# Minibinder edits against a Haloarculaceae chemotaxis protein

The target was a chemotaxis signal transduction protein from Haloarculaceae.

Target sequence: MSLKASDSETQTADEDIQVLEFELDGQRYCVMIAAVMEIVDEEPLTKVPSSGRHVLGVMNLRDETTTIIDPTVVFGVDSTAGDRRIIIFDDDSDEQYGWLVDSVHRVSTFKRSDVEEQADAEAIRGLVNRDEDFLIWVDPSVINGESTTL

Starting binder: SEEEFEELLEELLEYLKEIFGDDLDEDDLYVFYFYDDDGEIVIIVSSPKLGFLAVLYFDKDGRKHIQLFRKKNFRKRRQ

Backbone model:
């Protein structure tokens, strides 16, 4: 009996997840790095009348109109001053979205098995309990899809 | 340091050239970098034209990683 057959099935369920960590209101969040297209510095935005409270405005990025979302409104937290950045996402939407975040911190890896899933929060994929903090894993496509108002 | 960034970026670009060959035009690449909480550099290179994102970073043990994420044809995602 080979450990490889049993380990293979168990190891398939315990994959490495690579993420970009960022901060909102002193709390650490992450998204899958594969969902990120680029990170740009904060810049002035054009406001959009009649958009939701979570929409900060739009910017033109590489000949595309990009909608910039304030995720602190979505998560019910406050923005804090810092070296703010805009994370631009490459999701499966026809529209391009970005998030204004308080700071960007690192690329890191955790095991899928270390994730505590959150059944009541559809945009939150789970929480990763670390020795020093919690890492909140979010799915940007859920949030960005909800921001498409038709 | 600037010298460290330039050496690591060159390494990442050579890695990409081995994969994409003559299709890789450095003028079409978007490069962003920052320093993580440990003071180590993170370099992100993307090409909407070729449909990839590549990341160079250091893990907590100080080991360097280069990862490439290939995306489906980028022009099909645009209207």
């Amino acid at each position: 009996m080979s450990l490889k057959a049993s380990d293979s099935e168990t190891q398939t369920a315990d994959e490495d997840i690579q993420v970009l960590e960022f901060e909102l209101d002193g709390q650490r969040y992450c998204v899958m790095i594969a969902a990120v297209m680029e990170i740009v510095d904060e810049e002035p935005l054009t406001k959009v009348p009649s958009s939701g409270r979570h929409v900060l405005g739009v910017m033109n990025l590489r000949d595309e109109t990009t909608t910039i979302i304030d995720p602190t409104v979505v998560f019910g937290v406050d923005s804090t001053a810092g070296d703010r950045r805009i994370i631009i996402f490459d999701d499966d939407s026809d529209e391009q979205y970005g998030w204004l975040v308080d700071s960007v911190h690192r690329v890191s890896t955790f095991k899928r098995s270390d994730v505590e899933e959150q059944a009541d929060a559809e945009a939150i994929r789970g929480l990763v309990n670390r020795d020093e903090d919690f890492l909140i894993w979010v799915d940007p496509s859920v949030i960005n899809g909800e921001s498409t108002t038709l | 340091s600037e010298e460290e960034f330039e050496e690591l970026l060159e390494e990442l670009l050579e890695y990409l050239k081995e994969i994409f060959g003559d299709d890789l035009d450095e003028d079409d690449l978007y490069v962003f970098y920052f320093y993580d909480d440990d003071g180590e550099i993170v370099i992100i290179v993307s090409s909407p034209k070729l449909g990839f994102l590549a990341v160079l970073y250091f893990d907590k043990d100080g080991r360097k990683h280069i990862q490439l994420f290939r995306k489906k044809n980028f022009r099909k995602r645009r209207q």

All structures were models, and every effect on binding was predicted from them rather than measured.

## 1. Tyr30Asp/Leu53Trp

In the starting binder, the first template, Tyr30 on strand 1 lay against target Arg62, and Leu53 on strand 3 against target Val36 and Met37. The mutant scored below the template. It could not be placed reliably, so lost aromatic packing and added bulk both remained possible causes.

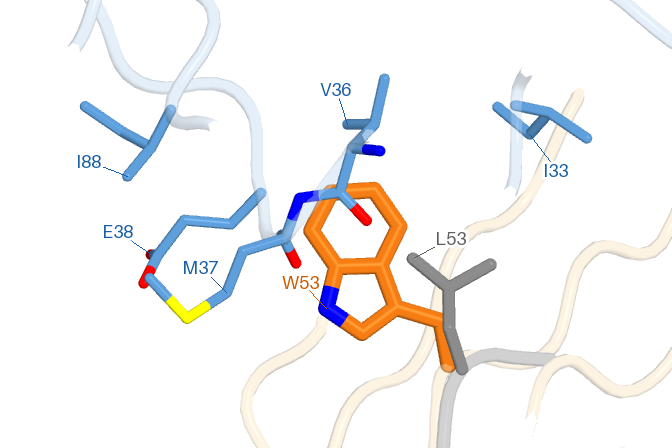
Leu53Trp, overlaid on the template's pose near target Val36 and Met37, with the old side chain gray, the new one orange and target residues blue. The close-ups each come from a single predicted structure, whose polar contacts are dashed; the text counts only contacts that most of the models share.

## 2. Pro48Arg

Binder Pro48 sat in a loop without lasting target contact. Predicted affinity increased sharply, and this mutant became the template. Arg48 formed salt bridges with target Glu38 and Glu64, hydrogen-bonded to Gln96, and lay against Met37 and Arg62. Reaching the acidic patch probably outweighed repulsion from Arg62. The binder also resettled, bringing its Phe32 onto target Val40 and its Ile44 onto target Ile39.

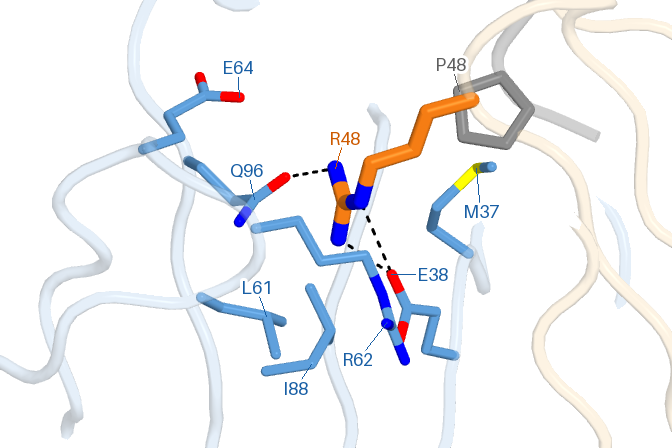
Pro48Arg with target Met37, Glu38, Arg62, Glu64 and Gln96.

## 3. Gln67Leu/Lys71Ile

On strand 4, binder Gln67 hydrogen-bonded to target Gln18. Loop residue Lys71 bonded to the backbone of target Ala34 and Val36 and rested against Met37 and Asp90. The pair scored far below the template. Leu67 still touched Gln18, but Ile71 kept only the Asp90 contact. Losing lysine's hydrogen bonds was a plausible cause, though the edits were not separated.

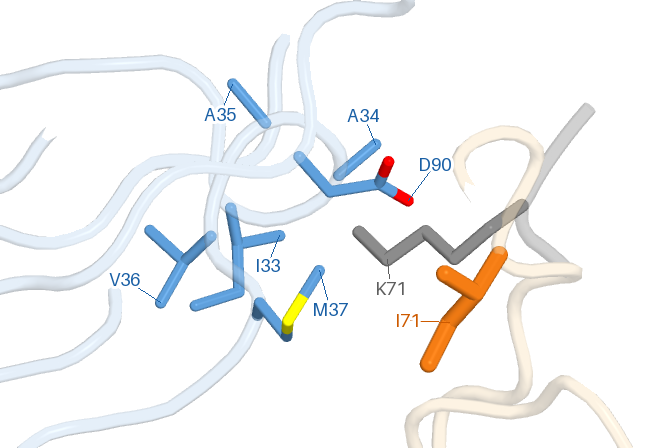
Lys71Ile with target Ala34, Val36, Met37 and Asp90.

## 4. Phe32Leu

Binder Phe32, on strand 1, covered target Ile39, Val40 and Arg85. With leucine there, predicted affinity decreased greatly. No dependable binding mode emerged, suggesting that a greasy side chain alone could not replace the broad, flat ring.

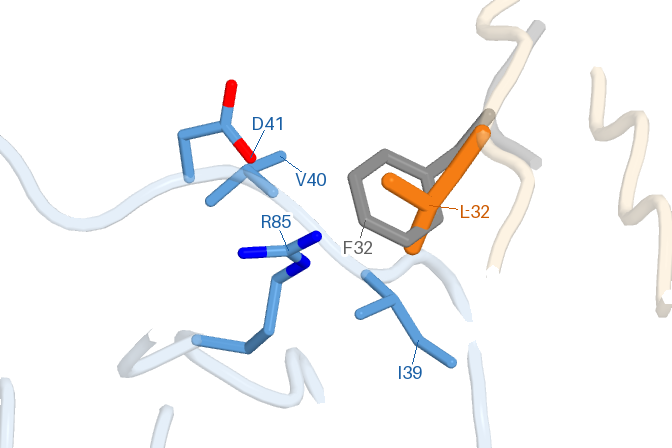
Phe32Leu with target Ile39, Val40 and Arg85.

## 5. Gln67Val

This edit replaced the binder glutamine that hydrogen-bonded to target Gln18. The mutant scored above the template and took its place. Val67 only grazed Gln18, but binder Tyr57 now hydrogen-bonded to that residue, and binder Asn73 to the backbone of target Asp91. Valine suits a strand, and its small size may have made room for the tyrosine.

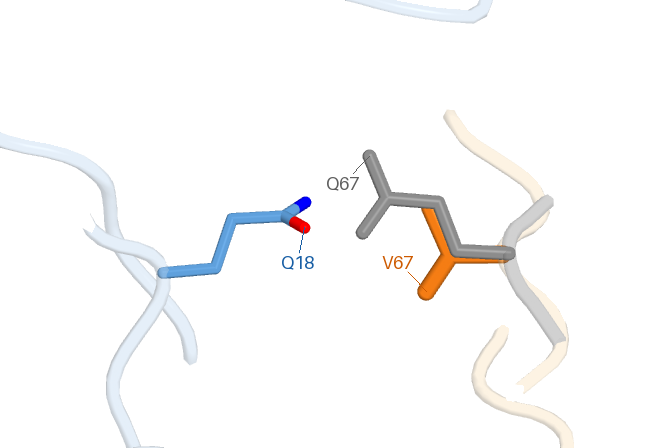
Gln67Val beside target Gln18.

## 6. Tyr57Trp

From strand 3, binder Tyr57 leaned on target Val107 and hydrogen-bonded to Gln18. Predicted affinity decreased with tryptophan. The larger ring touched both residues but made no hydrogen bond, so it probably matched this partly polar spot less well.

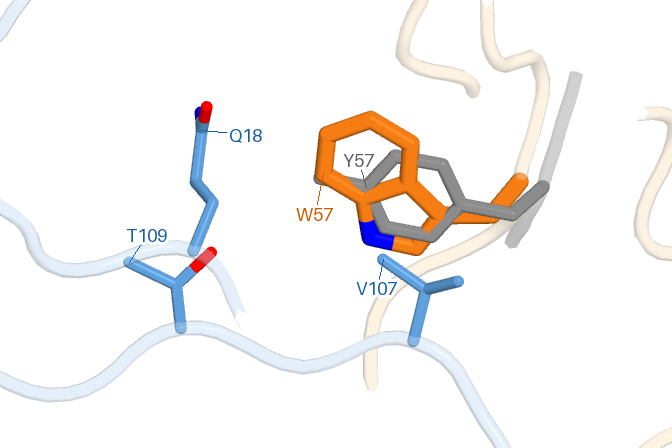
Tyr57Trp with target Gln18, Val107 and Thr109.

## 7. Lys71Tyr

Binder Lys71 reached past target Met37 and Asp90 to the backbone of Ala34 and Val36. The tyrosine mutant scored far below the template, and its placement was uncertain. A rigid ring presumably could not mimic a flexible chain whose charged tip donates hydrogen bonds to backbone carbonyls.

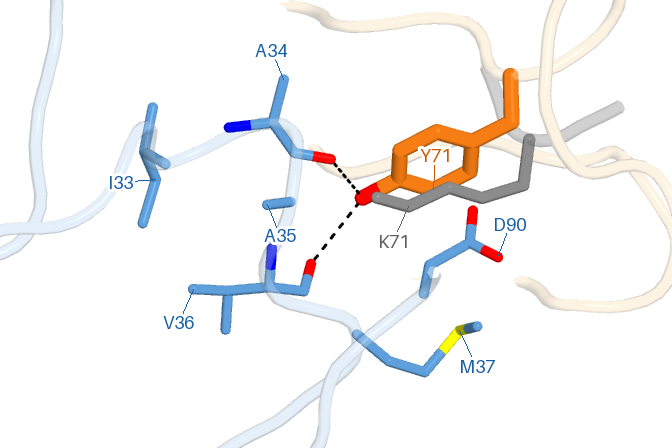
Lys71Tyr with target Ala34, Val36, Met37 and Asp90.

## 8. Val42Leu/Ser46Lys

On strand 2, binder Val42 brushed target Val107, and Ser46 hydrogen-bonded to the backbone of target Met37. Predicted affinity decreased steeply. Leu42 met target Ile33 and Val107, while Lys46 lay along Met37 and formed a salt bridge with Asp90. However, the binder moved, pulling its Phe34 and Asp36 off target Arg106. One or both larger side chains may have wedged the surfaces out of alignment.

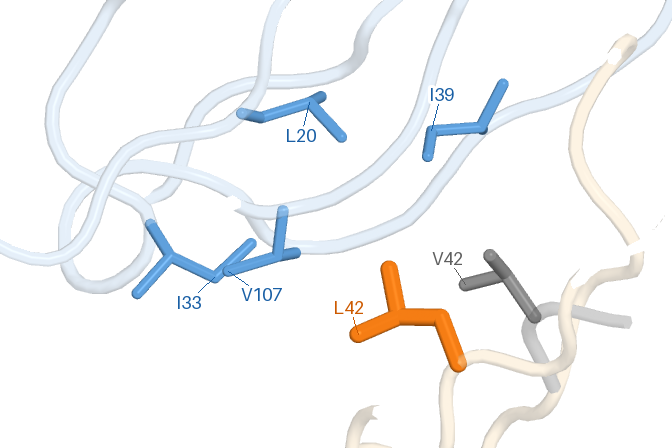
Val42Leu with target Leu20, Ile33, Ile39 and Val107.

## 9. Tyr57Phe

This edit removed the hydroxyl from binder Tyr57, which contacted target Gln18 and Val107. The result scored far below the template. Phe57 stayed on Val107 but lost the bond to Gln18, and binder Phe32 left target Val40. Together with the tryptophan result, this suggested that the hydroxyl helped seat this template.

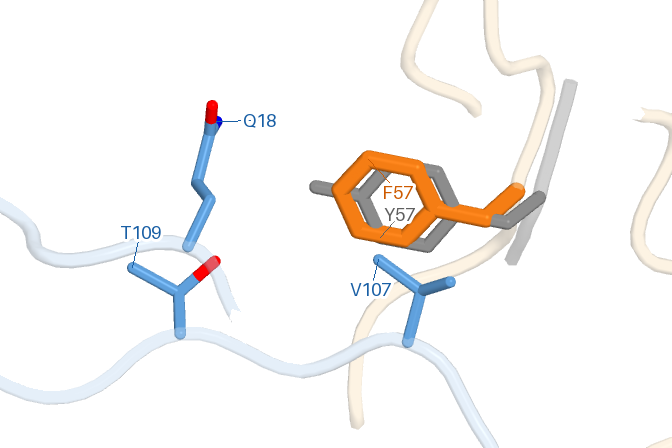
Tyr57Phe with target Gln18, Val107 and Thr109.

## 10. Phe32Val/Phe69Leu

Binder Phe32 lay over target Ile39, Val40 and Arg85, and Phe69, on strand 4, over target Ile33 and Ala34. A large decrease in predicted affinity followed. The modelled complex was too uncertain to interpret. Given Phe32Leu, losing that ring might have sufficed, leaving the effect of Leu69 unknown.

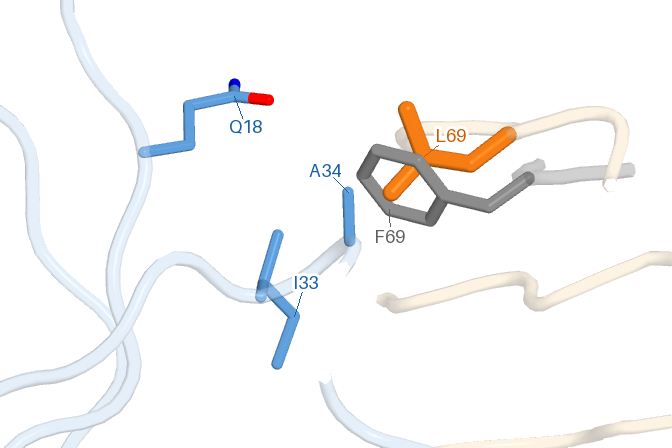
Phe69Leu with target Gln18, Ile33 and Ala34.

## 11. Tyr30Leu/Val67Ile

In the template, binder Tyr30 touched target Glu38 and Arg62, while Val67 skimmed target Gln18. The mutant scored far below it. Leu30 kept only Arg62, and Ile67 pressed against Gln18. The binder changed position, and its Arg48 lost the salt bridge to target Glu38. Either the missing ring or the extra bulk could have displaced it.

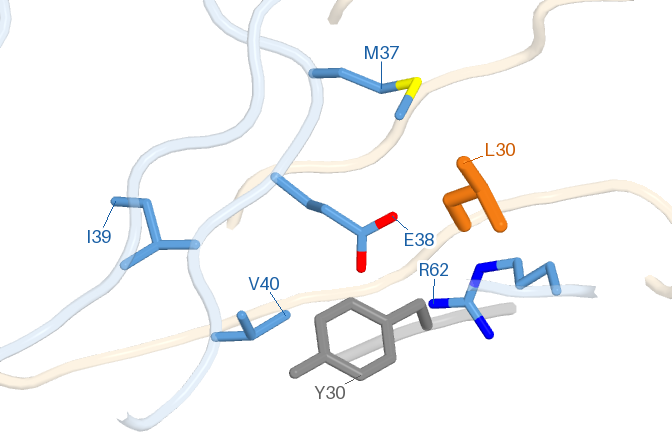
Tyr30Leu with target Glu38 and Arg62.

## 12. Phe32Met/Lys71Ser

These edits replaced the binder ring over target Ile39, Val40 and Arg85 and the lysine bonded to the backbone of target Ala34 and Val36. Predicted affinity decreased drastically, with no credible placement. Methionine lacks a ring and serine lacks lysine's reach, so either could have been responsible.

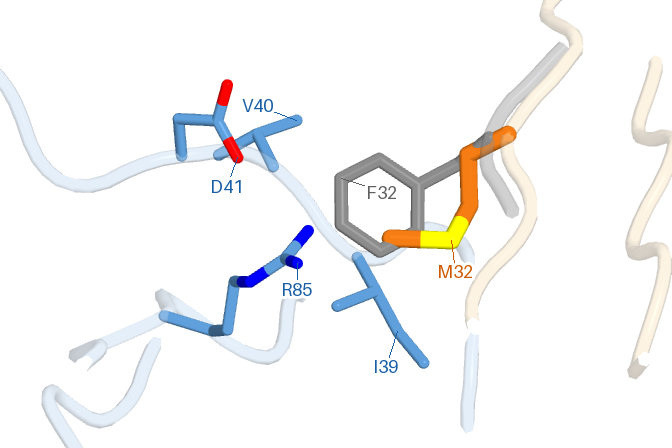
Phe32Met with target Ile39, Val40 and Arg85.

## 13. Phe32Tyr

Here a hydroxyl was added to binder Phe32, which rested on target Ile39, Val40 and Arg85. The mutant scored about level with the template, which was retained. Tyr32 kept Ile39 and Val40 and hydrogen-bonded to target Asp41 and Arg85. The ring seemed to be what mattered, with the new bonds perhaps only repaying the cost of taking polar groups out of water.

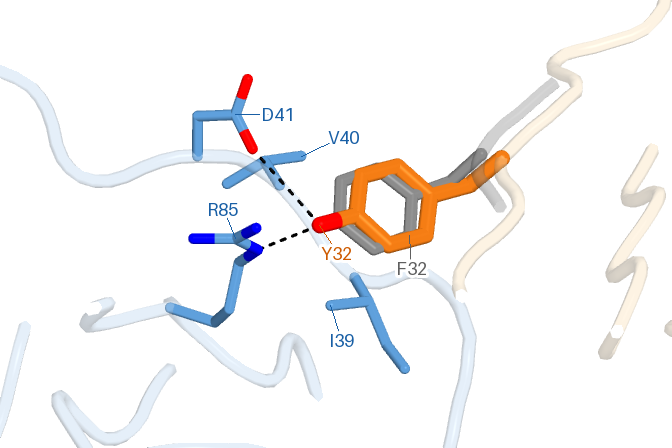
Phe32Tyr with target Ile39, Val40, Asp41 and Arg85.

## 14. Phe34Ala

Farther along strand 1, binder Phe34 lay across target Val104, His105 and Arg106. Alanine scored far below the template and gave no trustworthy complex. A methyl group probably left too much of this target strand uncovered.

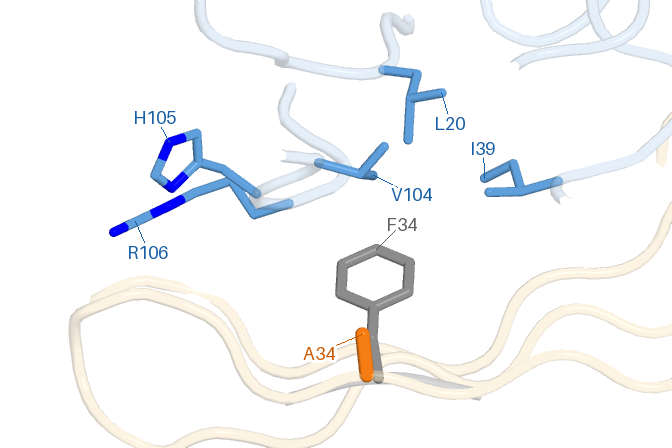
Phe34Ala with target Val104, His105 and Arg106.

## 15. His65Gly

Binder His65, on strand 4, made only glancing contact with target Ser2 and Lys4. Predicted affinity decreased greatly. Gly65 had no stable target contact, and the binder slid, taking its Phe32 off target Val40 and its Ile44 off target Ile39. Histidine's faint contacts hardly explained this; glycine may instead have loosened the binder's sheet.

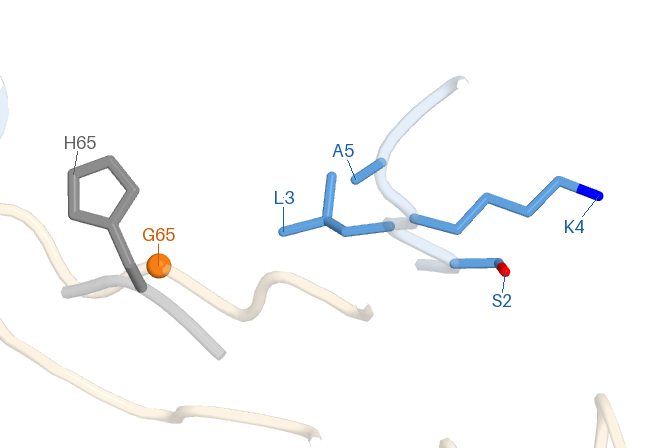
His65Gly near target Ser2 and Lys4.

## 16. Phe32Ile

A branched side chain replaced the ring that binder Phe32 laid on target Ile39, Val40 and Arg85. This mutant scored far below the template. It could not be positioned with confidence, like every other mutant lacking a ring here, which again pointed to a need for a flat aromatic face.

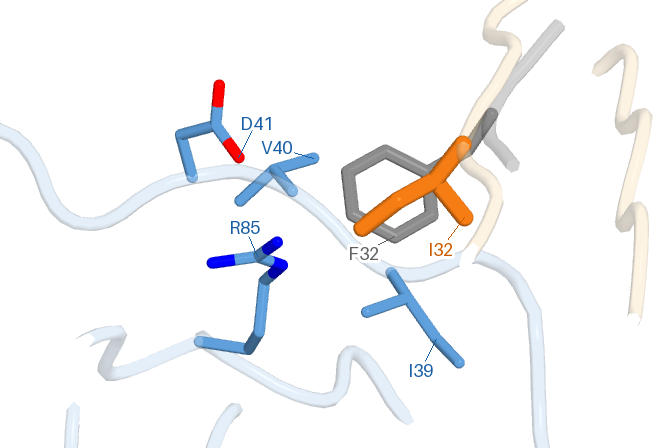
Phe32Ile with target Ile39, Val40 and Arg85.

## 17. Glu40Tyr/Phe69Gln

Binder Glu40, on strand 2, had no persistent target contact, while Phe69 covered target Ile33 and Ala34. Predicted affinity increased, and the mutant became the template. Tyr40 also stayed clear of the target, Gln69 kept both partners, and binder Tyr57 lost its hydrogen bond to target Gln18. The contacts did not explain the gain. Removing a negative charge may have helped against this acidic target, but neither edit was tested alone.

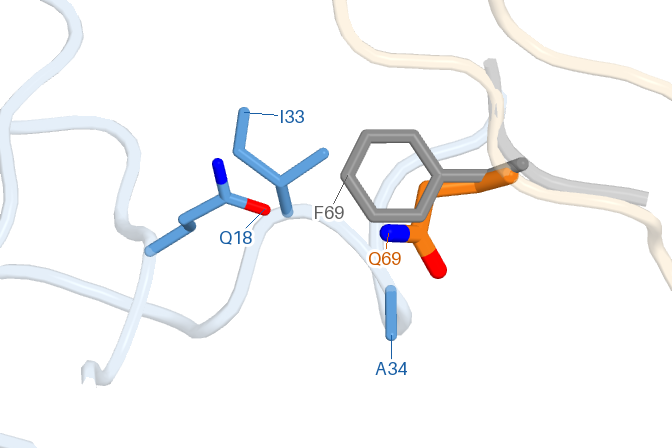
Phe69Gln with target Gln18, Ile33 and Ala34.

## 18. Leu53Phe

In this template, binder Leu53 touched target Val36. The phenylalanine mutant scored below it. Phe53 reached target Met37 as well, but binder Asp37 no longer lay against target Arg106. The extra bulk may have disturbed the fit elsewhere.

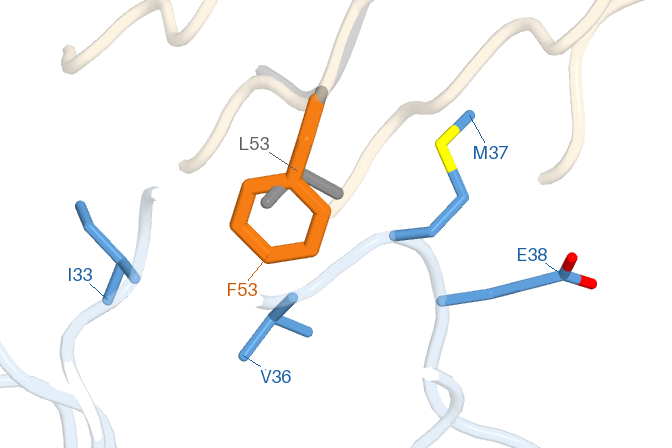
Leu53Phe with target Val36 and Met37.

## The final design

The best design was mutant 17, carrying Glu40Tyr/Pro48Arg/Gln67Val/Phe69Gln. It scored far above the starting binder, and its interface was modelled with confidence.

Final binder: SEEEFEELLEELLEYLKEIFGDDLDEDDLYVFYFYDDDGYIVIIVSSRKLGFLAVLYFDKDGRKHIVLQRKKNFRKRRQ

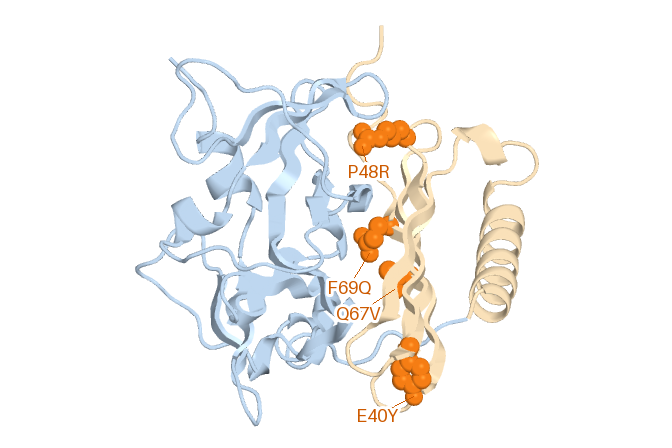
The final complex, with the target pale blue, the binder pale orange and side chains that differ from the start as orange spheres.

## What this target wants

The predictions favored a binder sheet with aromatic rings on its first strand: Phe or Tyr at 32 over target Ile39, Val40 and Arg85, and Phe34 over target Val104 to Arg106. Binder Tyr30, against target Arg62, also seemed worth keeping, though it was only changed in pairs.

Around these rings, the models favored long, basic loop residues. Binder Arg48, paired with target Glu38 and Glu64, gave the largest predicted gain, and Lys71 bonded to the backbone of target Ala34 and Val36. Binder Asp37 and Asp38 complemented target Arg106, with Asp37 also reaching Arg28, although neither aspartate was varied.

Elsewhere, the favored binder residues were a compact Val67 near target Gln18, Leu53 against target Val36, and Tyr57 against target Val107, even though its hydrogen bond did not persist. Tyr40 and Gln69 were supported only together.

The predictions argued against removing the rings at binder positions 32 and 34, replacing Lys71 or Tyr57, putting glycine at 65, and adding bulk at 53 or at 42 and 46 together. New local contacts often failed to raise predicted affinity when established ones were lost elsewhere.